The starting design is a 65-residue minibinder that lays its first two helices against the strands and loops of its target, an HTH LytTR-type domain-containing protein.

Target: MRTVLKATCGKHSKEISVSQITHFVAEDKYVIAYYPDGVLVLNETLKALEAELADEFIRAHRKALVRRSLISMFKTRPDDSQAGEVLLLGTENWIPVSRSHSAQIKSAMGA

Starting binder: NALEYFMKSAAIRFGSKELYRIFRRAMRIMRGEEPHLSPKERKETVRELLREFIKIVRELEKAEQ

Predicted complex (target, then binder):
């Protein structure tokens, strides 16, 4: 299992420790790994990252993979009690949680 | 596409959220994914985005020194 993520384009590259990554978001044709000081633009899929990093990350949405230890609050939508958002601890980001992923997110929160 | 390659490689080099945000929008506009923009507005907006992008790259390069 990887402990470092590497983003490469031509001769330029950047490496960030997996421990610094708070979440991944699929945007357009890329997957963006977020860390406090920046982002990595990856050519990998969320499916591949989810499978490899399952110990540390959990799927919150079709387009979002979040760090298990940072899930702090789950807020339901007014019109759908099975869908909502989670707050990632130490960030101001609310990440959408789809209906199909709500149960596993709530379980990961230790509730 | 030379512009896409330039912007992607710089965003990767610096890991900058701001460079990535500009890169993403420029690509969306060039792919026609902001249909509310006229052809003239599209060209002008991409030009402005590139100008801003280069300014940030120069600032980041100075910070490396």
């Amino acid at each position: 299992m990887r402990t470092v993520l590497k983003a490469t384009c031509g001769k330029h590259s950047k490496e960030i420790s997996v421990s610094q990554i708070t979440h991944f978001v699929a945007e357009d044709k890329y997957v963006i790994a977020y860390y406090p000081d920046g982002v990595l633009v990856l050519n990998e899929t969320l499916k591949a990252l989810e499978a490899e990093l399952a110990d540390e990350f959990i799927r919150a949405h079709r387009k979002a993979l979040v760090r298990r230890s940072l899930i702090s609050m789950f807020k339901t939508r007014p019109d759908d009690s099975q869908a909502g958002e989670v707050l990632l601890l130490g960030t101001e980001n609310w990440i959408p949680v789809s209906r199909s992923h709500s149960a596993q997110i709530k379980s990961a929160m230790g509730a | 596409n030379a512009l896409e390659y330039f912007m992607k490689s710089a965003a990767i080099r610096f890991g900058s959220k701001e460079l990535y945000r500009i890169f993403r929008r420029a690509m969306r506009i060039m792919r026609g994914e902001e249909p509310h923009l006229s052809p003239k507005e599209r060209k002008e907006t991409v030009r402005e985005l590139l100008r801003e992008f280069i300014k940030i790259v120069r600032e980041l390069e100075k910070a490396e020194q």

All structures and binding effects here come from computation, not from measurement.

On binder helix 1, Y5, K8, S9 and I12 gather around target C9, R13 rests on target H12, and E4 pairs with target K29. In the following loop, G15 makes a backbone hydrogen bond to target V39. Helix 2 sets Y20 against target E27, I32, V39 and V41, while R24 and R31 meet the acidic patch of target E27 and D28.

Each candidate makes one or more substitutions in the incumbent, the best binder so far. Residues belong to the binder unless marked as the target's.

What does S9->F do in helix 1?

Result: Predicted affinity falls. The small serine sits against target C9, and with phenylalanine the binder cannot be placed reliably. The ring may be too bulky for this spot.

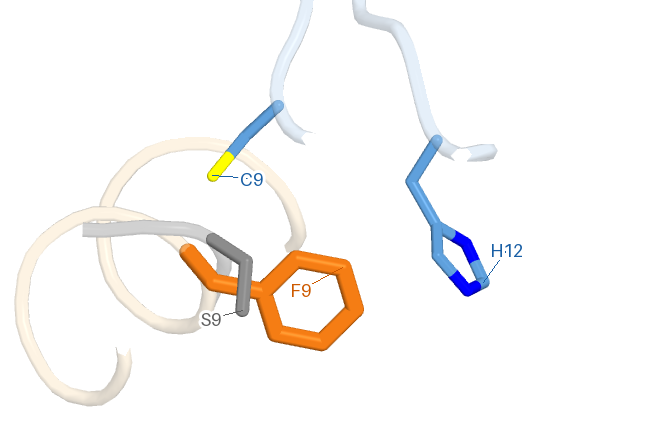
S9->F beside target C9 and H12, with the old side chain gray, the new one orange and target residues blue. In every panel, a dashed line is a polar contact in that particular model; some don't hold up in repeat predictions, and the text doesn't count them.

How does Y20->R fare in helix 2?

Result: The candidate is a poorer predicted binder. Tyrosine hydrogen-bonds to target E27 while covering target I32, V39 and V41. Arginine could in principle pair with the acid, but it yields no dependable binding arrangement, perhaps because that nonpolar surface needs the ring.

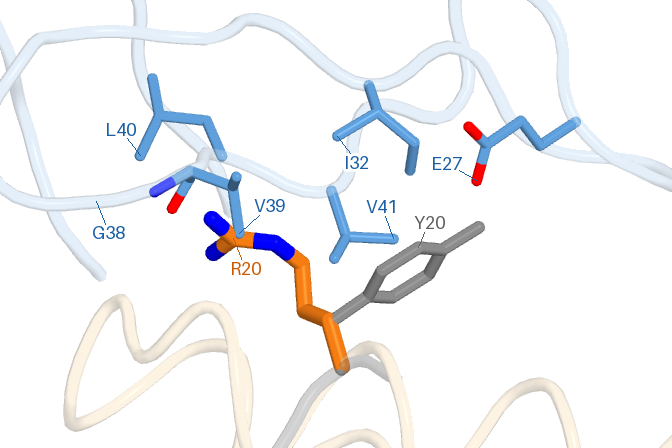
Y20->R, laid onto the earlier design's pose, with target E27, I32, V39 and V41.

What about R13->Y in helix 1?

Result: Predicted affinity decreases. Arginine lies against target H12, whereas the tyrosine variant's position on the target is uncertain. A rigid ring may fit less readily than a flexible chain.

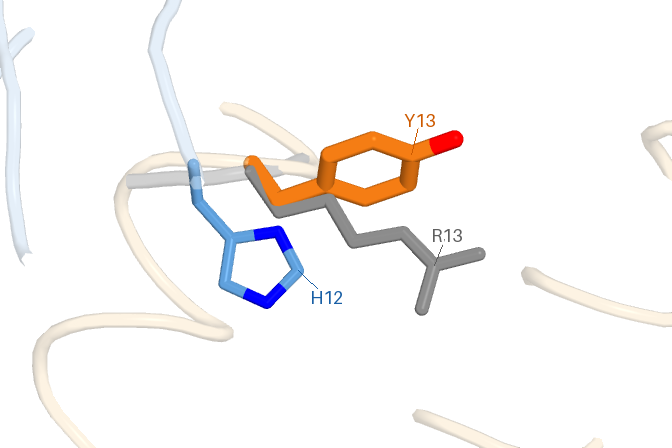
R13->Y next to target H12.

What happens when E4->G, R13->E and K17->M arrive together, across both helices?

Result: Predicted affinity falls. Glycine removes the side chain that bridges to target K29 and hydrogen-bonds to target Y30. Glutamate reverses the charge beside target H12, and methionine replaces a lysine lying on target G38 and V39. No trustworthy complex emerges, and the blame cannot be divided among the three.

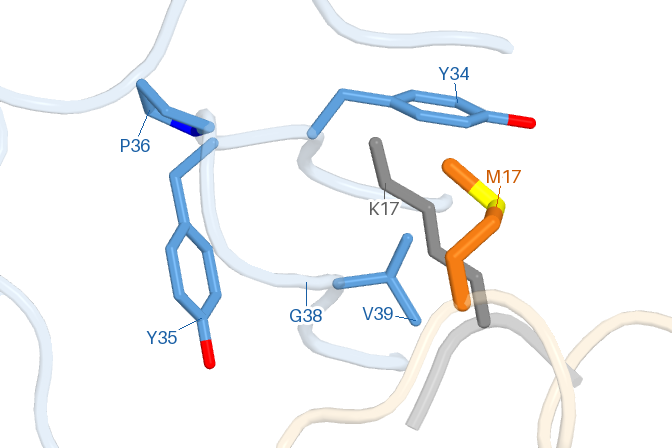
K17->M near target Y35, P36, G38 and V39.

Does K8->M, in helix 1, make a difference?

Result: Predicted affinity is about the same, so the starting design remains the incumbent. Lysine touches target C9 and Y30, while methionine keeps only the tyrosine contact. Removing the charge does not seem to be enough by itself.

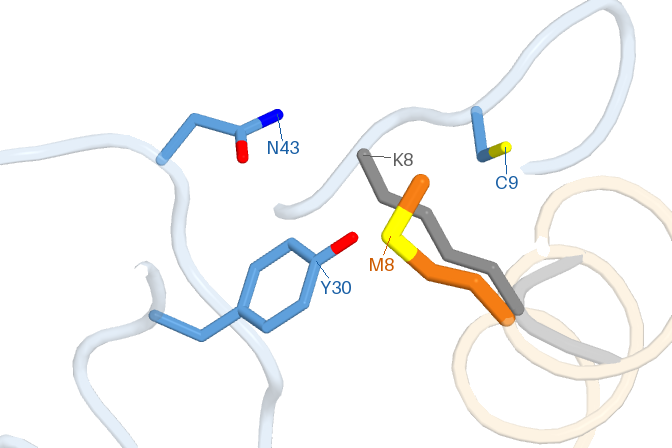
K8->M with target C9, Y30 and N43.

What comes of A2->P, at the start of helix 1?

Result: Predicted affinity holds level, and alanine stays. Neither residue makes lasting contact with the target, and proline is generally tolerated in a helix's first turn.

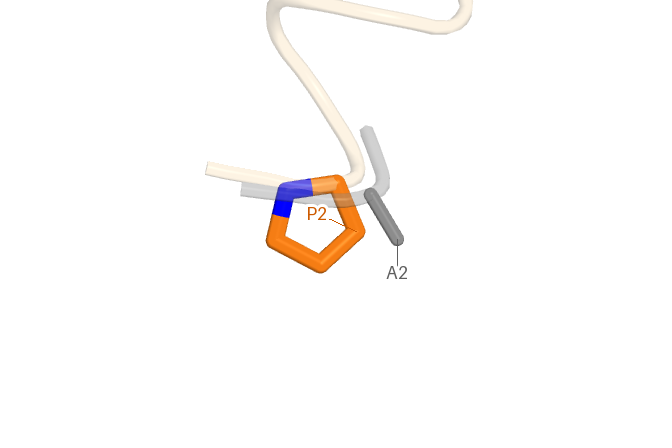
A2->P, with no target residue close enough to draw.

How does the loop substitution H36->E play out?

Result: There is little change in predicted affinity, and the incumbent stands. Neither histidine nor glutamate engages the target steadily. Elsewhere, R31 comes near the similarly charged target K29, at no evident cost.

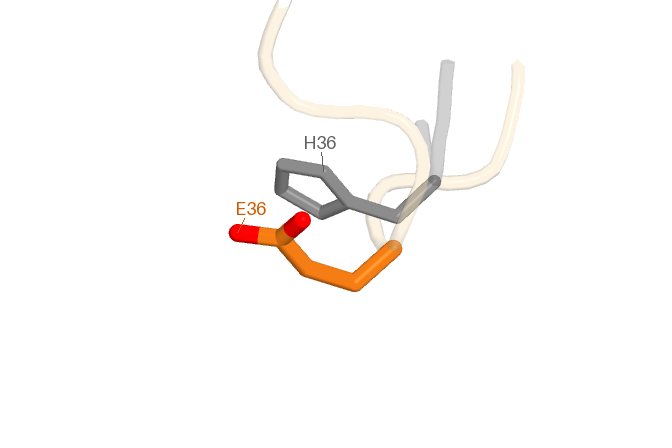
H36->E, with no target residue within drawing range.

What does K8->L do in helix 1?

Result: Predicted affinity rises sharply, and this candidate becomes the incumbent. Leucine keeps lysine's contacts with target C9 and Y30 and adds target V41. Its branched, nonpolar side chain probably fills the hydrophobic patch between them, which methionine in the starting design reaches only in part.

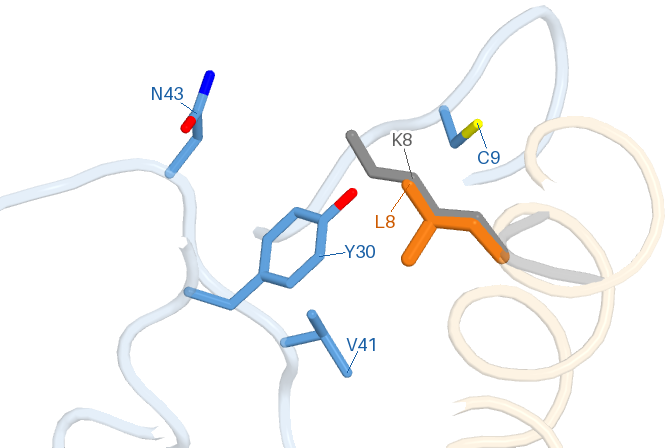
K8->L among target C9, Y30, V41 and N43.

How does I12->Q fare, one helical turn along?

Result: This is a far poorer predicted binder. Isoleucine lies across target A7, T8, C9 and S13. Of these, glutamine keeps only target C9, though it also touches target V41 and hydrogen-bonds to its backbone. Meanwhile Y5 and S9 lose target C9, and Y20 loses target V39. The new polar bond apparently cannot repay the loosened packing.

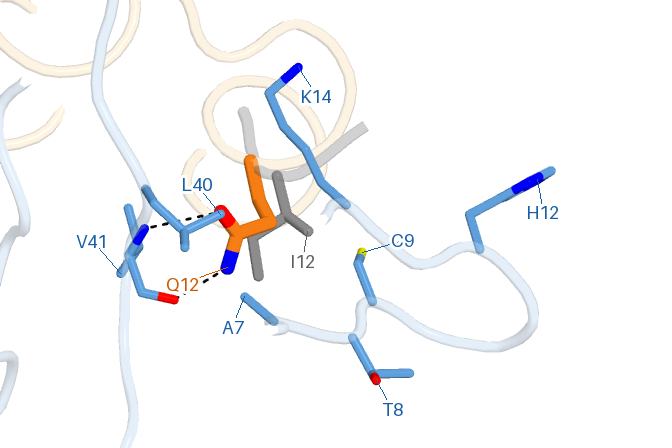
I12->Q with target A7, T8, C9 and V41.

What if S9->F and R13->Y in helix 1 are combined with S16->L in the adjoining loop?

Result: Predicted affinity falls steeply. In the incumbent, S9 meets target C9, R13 meets target H12 and S16 grazes target V39. The candidate has no reliable placement. Two of its substitutions are already unfavorable alone in the starting design, so leucine's part is unknown.

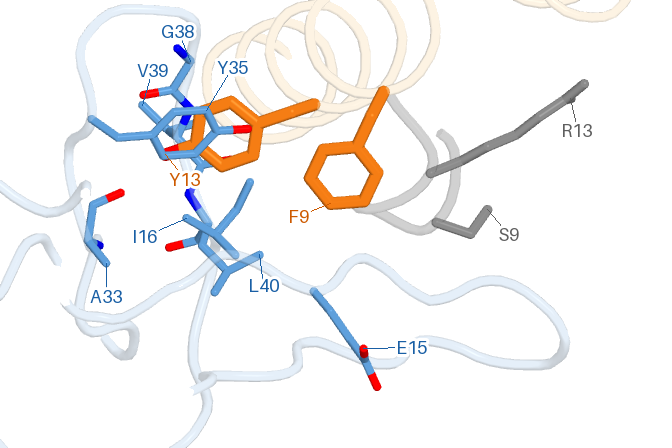
R13->Y and S9->F, laid onto the earlier design's pose, with target residues including E15, I16, Y35 and V39.

What follows from L8->F in helix 1, with K17->W and Y20->T in helix 2?

Result: Predicted affinity decreases greatly, and the binding geometry becomes uncertain. The candidate gives up leucine's fit against target C9, Y30 and V41, lysine's hydrogen bonds to the backbone of target Y35 and P36, and the tyrosine that bonds to target E27. Crowding by the new rings or a gap left by threonine could be responsible.

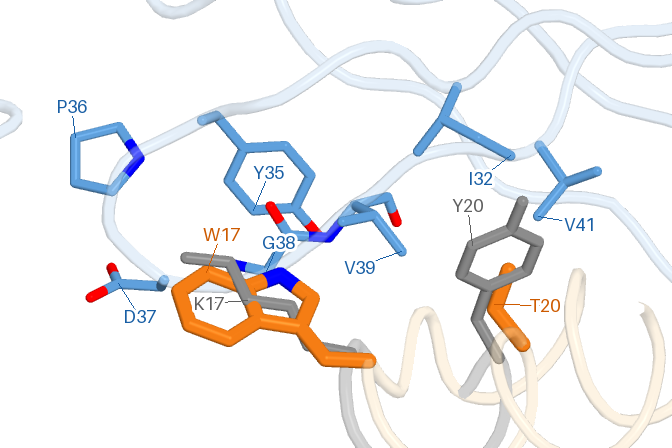
K17->W and Y20->T near target I32, Y35, P36, V39 and V41.

Does A10->Q, in helix 1, change anything?

Result: Predicted affinity increases, and Q10 joins L8 in the incumbent. Alanine has no steady partner, while the longer glutamine just brushes target H12. So faint a contact does not really explain the gain.

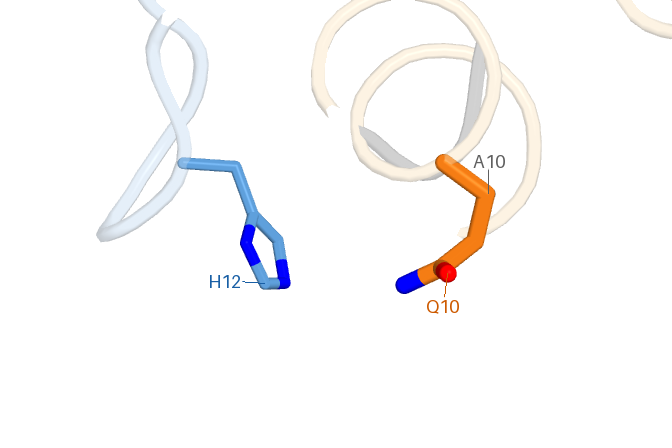
A10->Q beside target H12.

How do A11->V in helix 1 and K17->E and F23->M in helix 2 work together?

Result: The candidate is a better predicted binder, and all three are carried forward. Valine lightly touches target V41, where alanine had no steady contact. Glutamate stays on target V39 but gives up lysine's contact with target G38 and its bond to the backbone of target P36. Methionine only skims target Y30, on which phenylalanine rested.

Elsewhere, R21 gains a salt bridge to target E27 and a hydrogen bond to target Y34. Y5 trades packing on target G10 for a bond to its backbone, and Y20 leaves target V39 and V41. The new polar links may outweigh the lost packing, but no single substitution can take the credit.

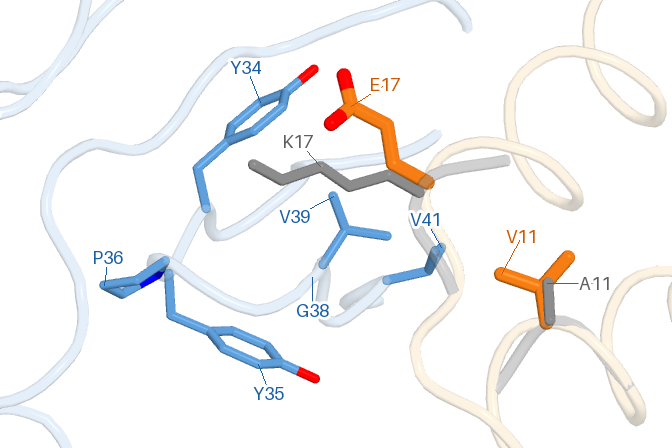
K17->E and A11->V with target Y34, P36, G38, V39 and V41.

What about R28->N in helix 2?

Result: Predicted affinity hardly moves, so arginine stays. Both side chains make only glancing contact with target D28. E33 no longer sits close to that like-charged residue, but no benefit shows.

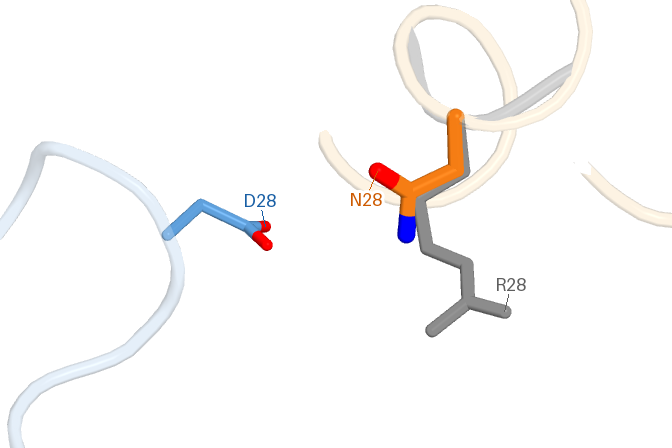
R28->N near target D28.

What is the effect of Y5->L in helix 1?

Result: The candidate is a comparable predicted binder and is not kept. Tyrosine leans on target C9 and hydrogen-bonds to the backbone of target G10, while leucine scarcely reaches the cysteine. Those tyrosine contacts appear dispensable.

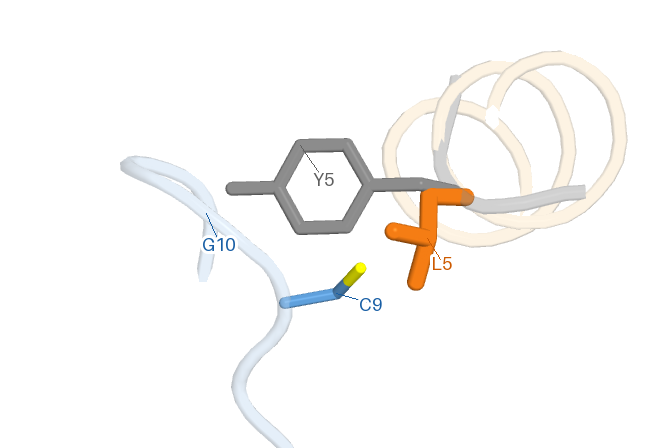
Y5->L beside target C9 and G10.

How does I12->V fare in helix 1?

Result: Predicted affinity is essentially unchanged, and isoleucine remains. Valine preserves the contacts with target A7, T8, C9 and S13 and adds target H12. Set beside the glutamine result, this suggests that branched, nonpolar character matters more here than exact size.

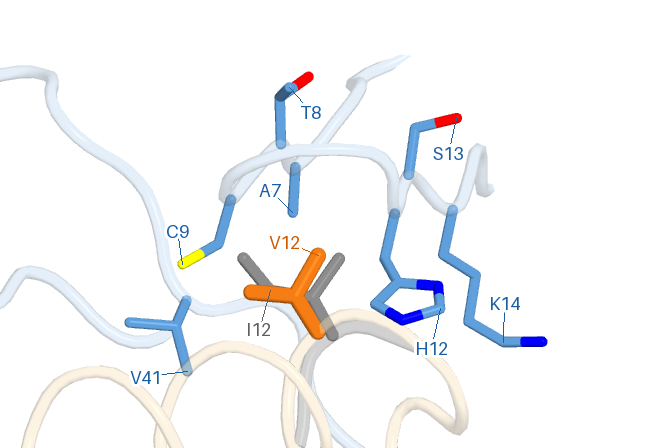
I12->V against target A7, T8, C9, H12 and S13.

What does Q10->Y do in the same helix?

Result: Predicted affinity stays level, and glutamine is retained. Tyrosine loses the faint touch on target H12 without penalty, another reason to doubt that this contact explains glutamine's advantage over alanine.

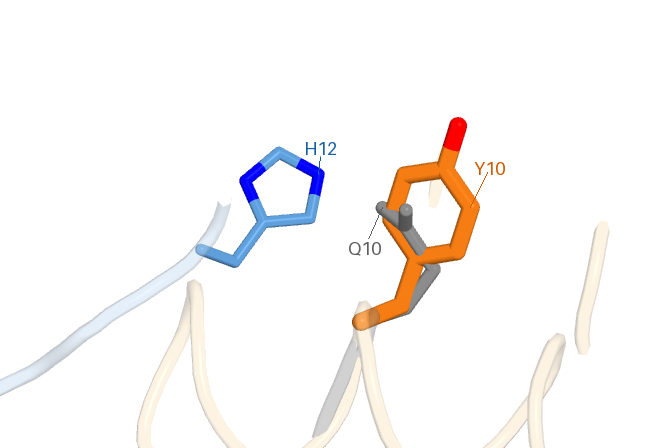
Q10->Y near target H12.

What happens with L8->M in helix 1?

Result: Predicted affinity is much the same, so leucine stays. Methionine now reaches target C9, Y30 and V41, just as leucine does, and M23 settles onto target Y30. In the starting design, methionine at position 8 meets only target Y30. Covering the whole patch seems to be what counts, and whether methionine does so may depend on its neighbors.

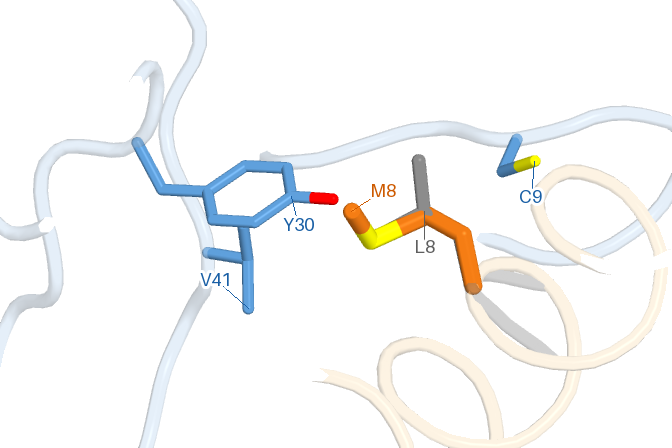
L8->M among target C9, Y30 and V41.

How does Y5->H play out in helix 1?

Result: Predicted affinity neither rises nor falls appreciably, and the incumbent holds. Histidine keeps the contact with target C9 but lacks the bond to target G10, which again looks optional.

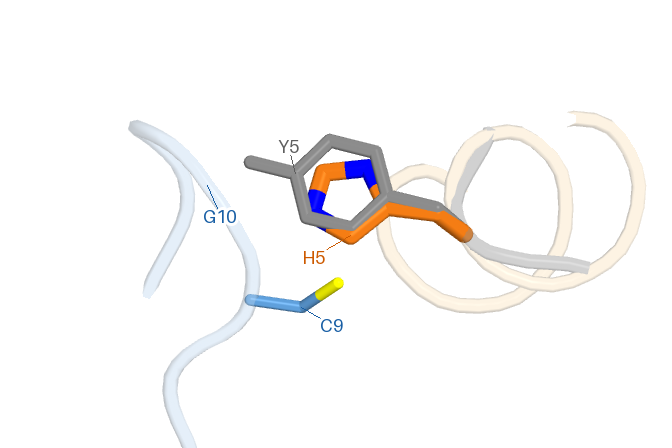
Y5->H beside target C9 and G10.

The best design overall carries K8->L, A10->Q, A11->V, K17->E and F23->M. It is a far better predicted binder than the start, and its interface is modelled with confidence.

Final binder: NALEYFMLSQVIRFGSEELYRIMRRAMRIMRGEEPHLSPKERKETVRELLREFIKIVRELEKAEQ

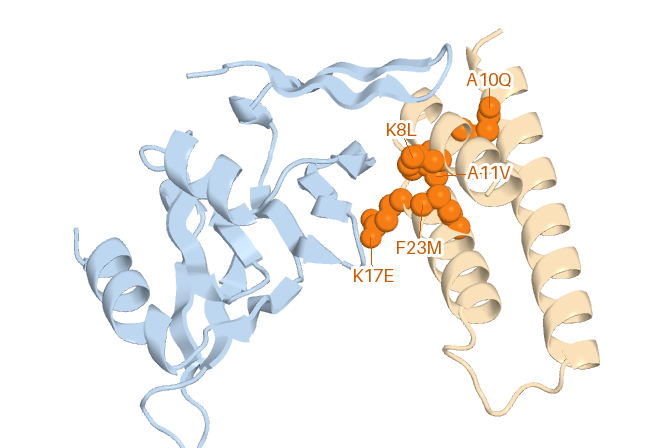
The whole final complex, with the target pale blue, the binder pale orange and side chains that differ from the start as orange spheres.

The predictions for this target favor nonpolar side chains at binder positions 8 and 12. Position 8 should span target C9, Y30 and V41, as leucine does and methionine can in the final design. Position 12 suits isoleucine or valine against target A7, T8, C9 and S13.

Around that core, the favored design keeps a small serine at 9, arginine at 13 and tyrosine at 20, with G15 bonding to the backbone of target V39. Glutamine and tyrosine serve equally at 10. Charges are largely complementary, with E4 facing target K29 and R21, R24 and R31 facing the target's E27 and D28 patch, though no candidate tests these pairs in isolation. V11, E17 and M23 are supported only as a set, and positions 2, 5, 28 and 36 tolerate the substitutions tried.

The predictions argue against polar glutamine at 12, phenylalanine at 9, tyrosine at 13, and trading the ring at 20 for arginine.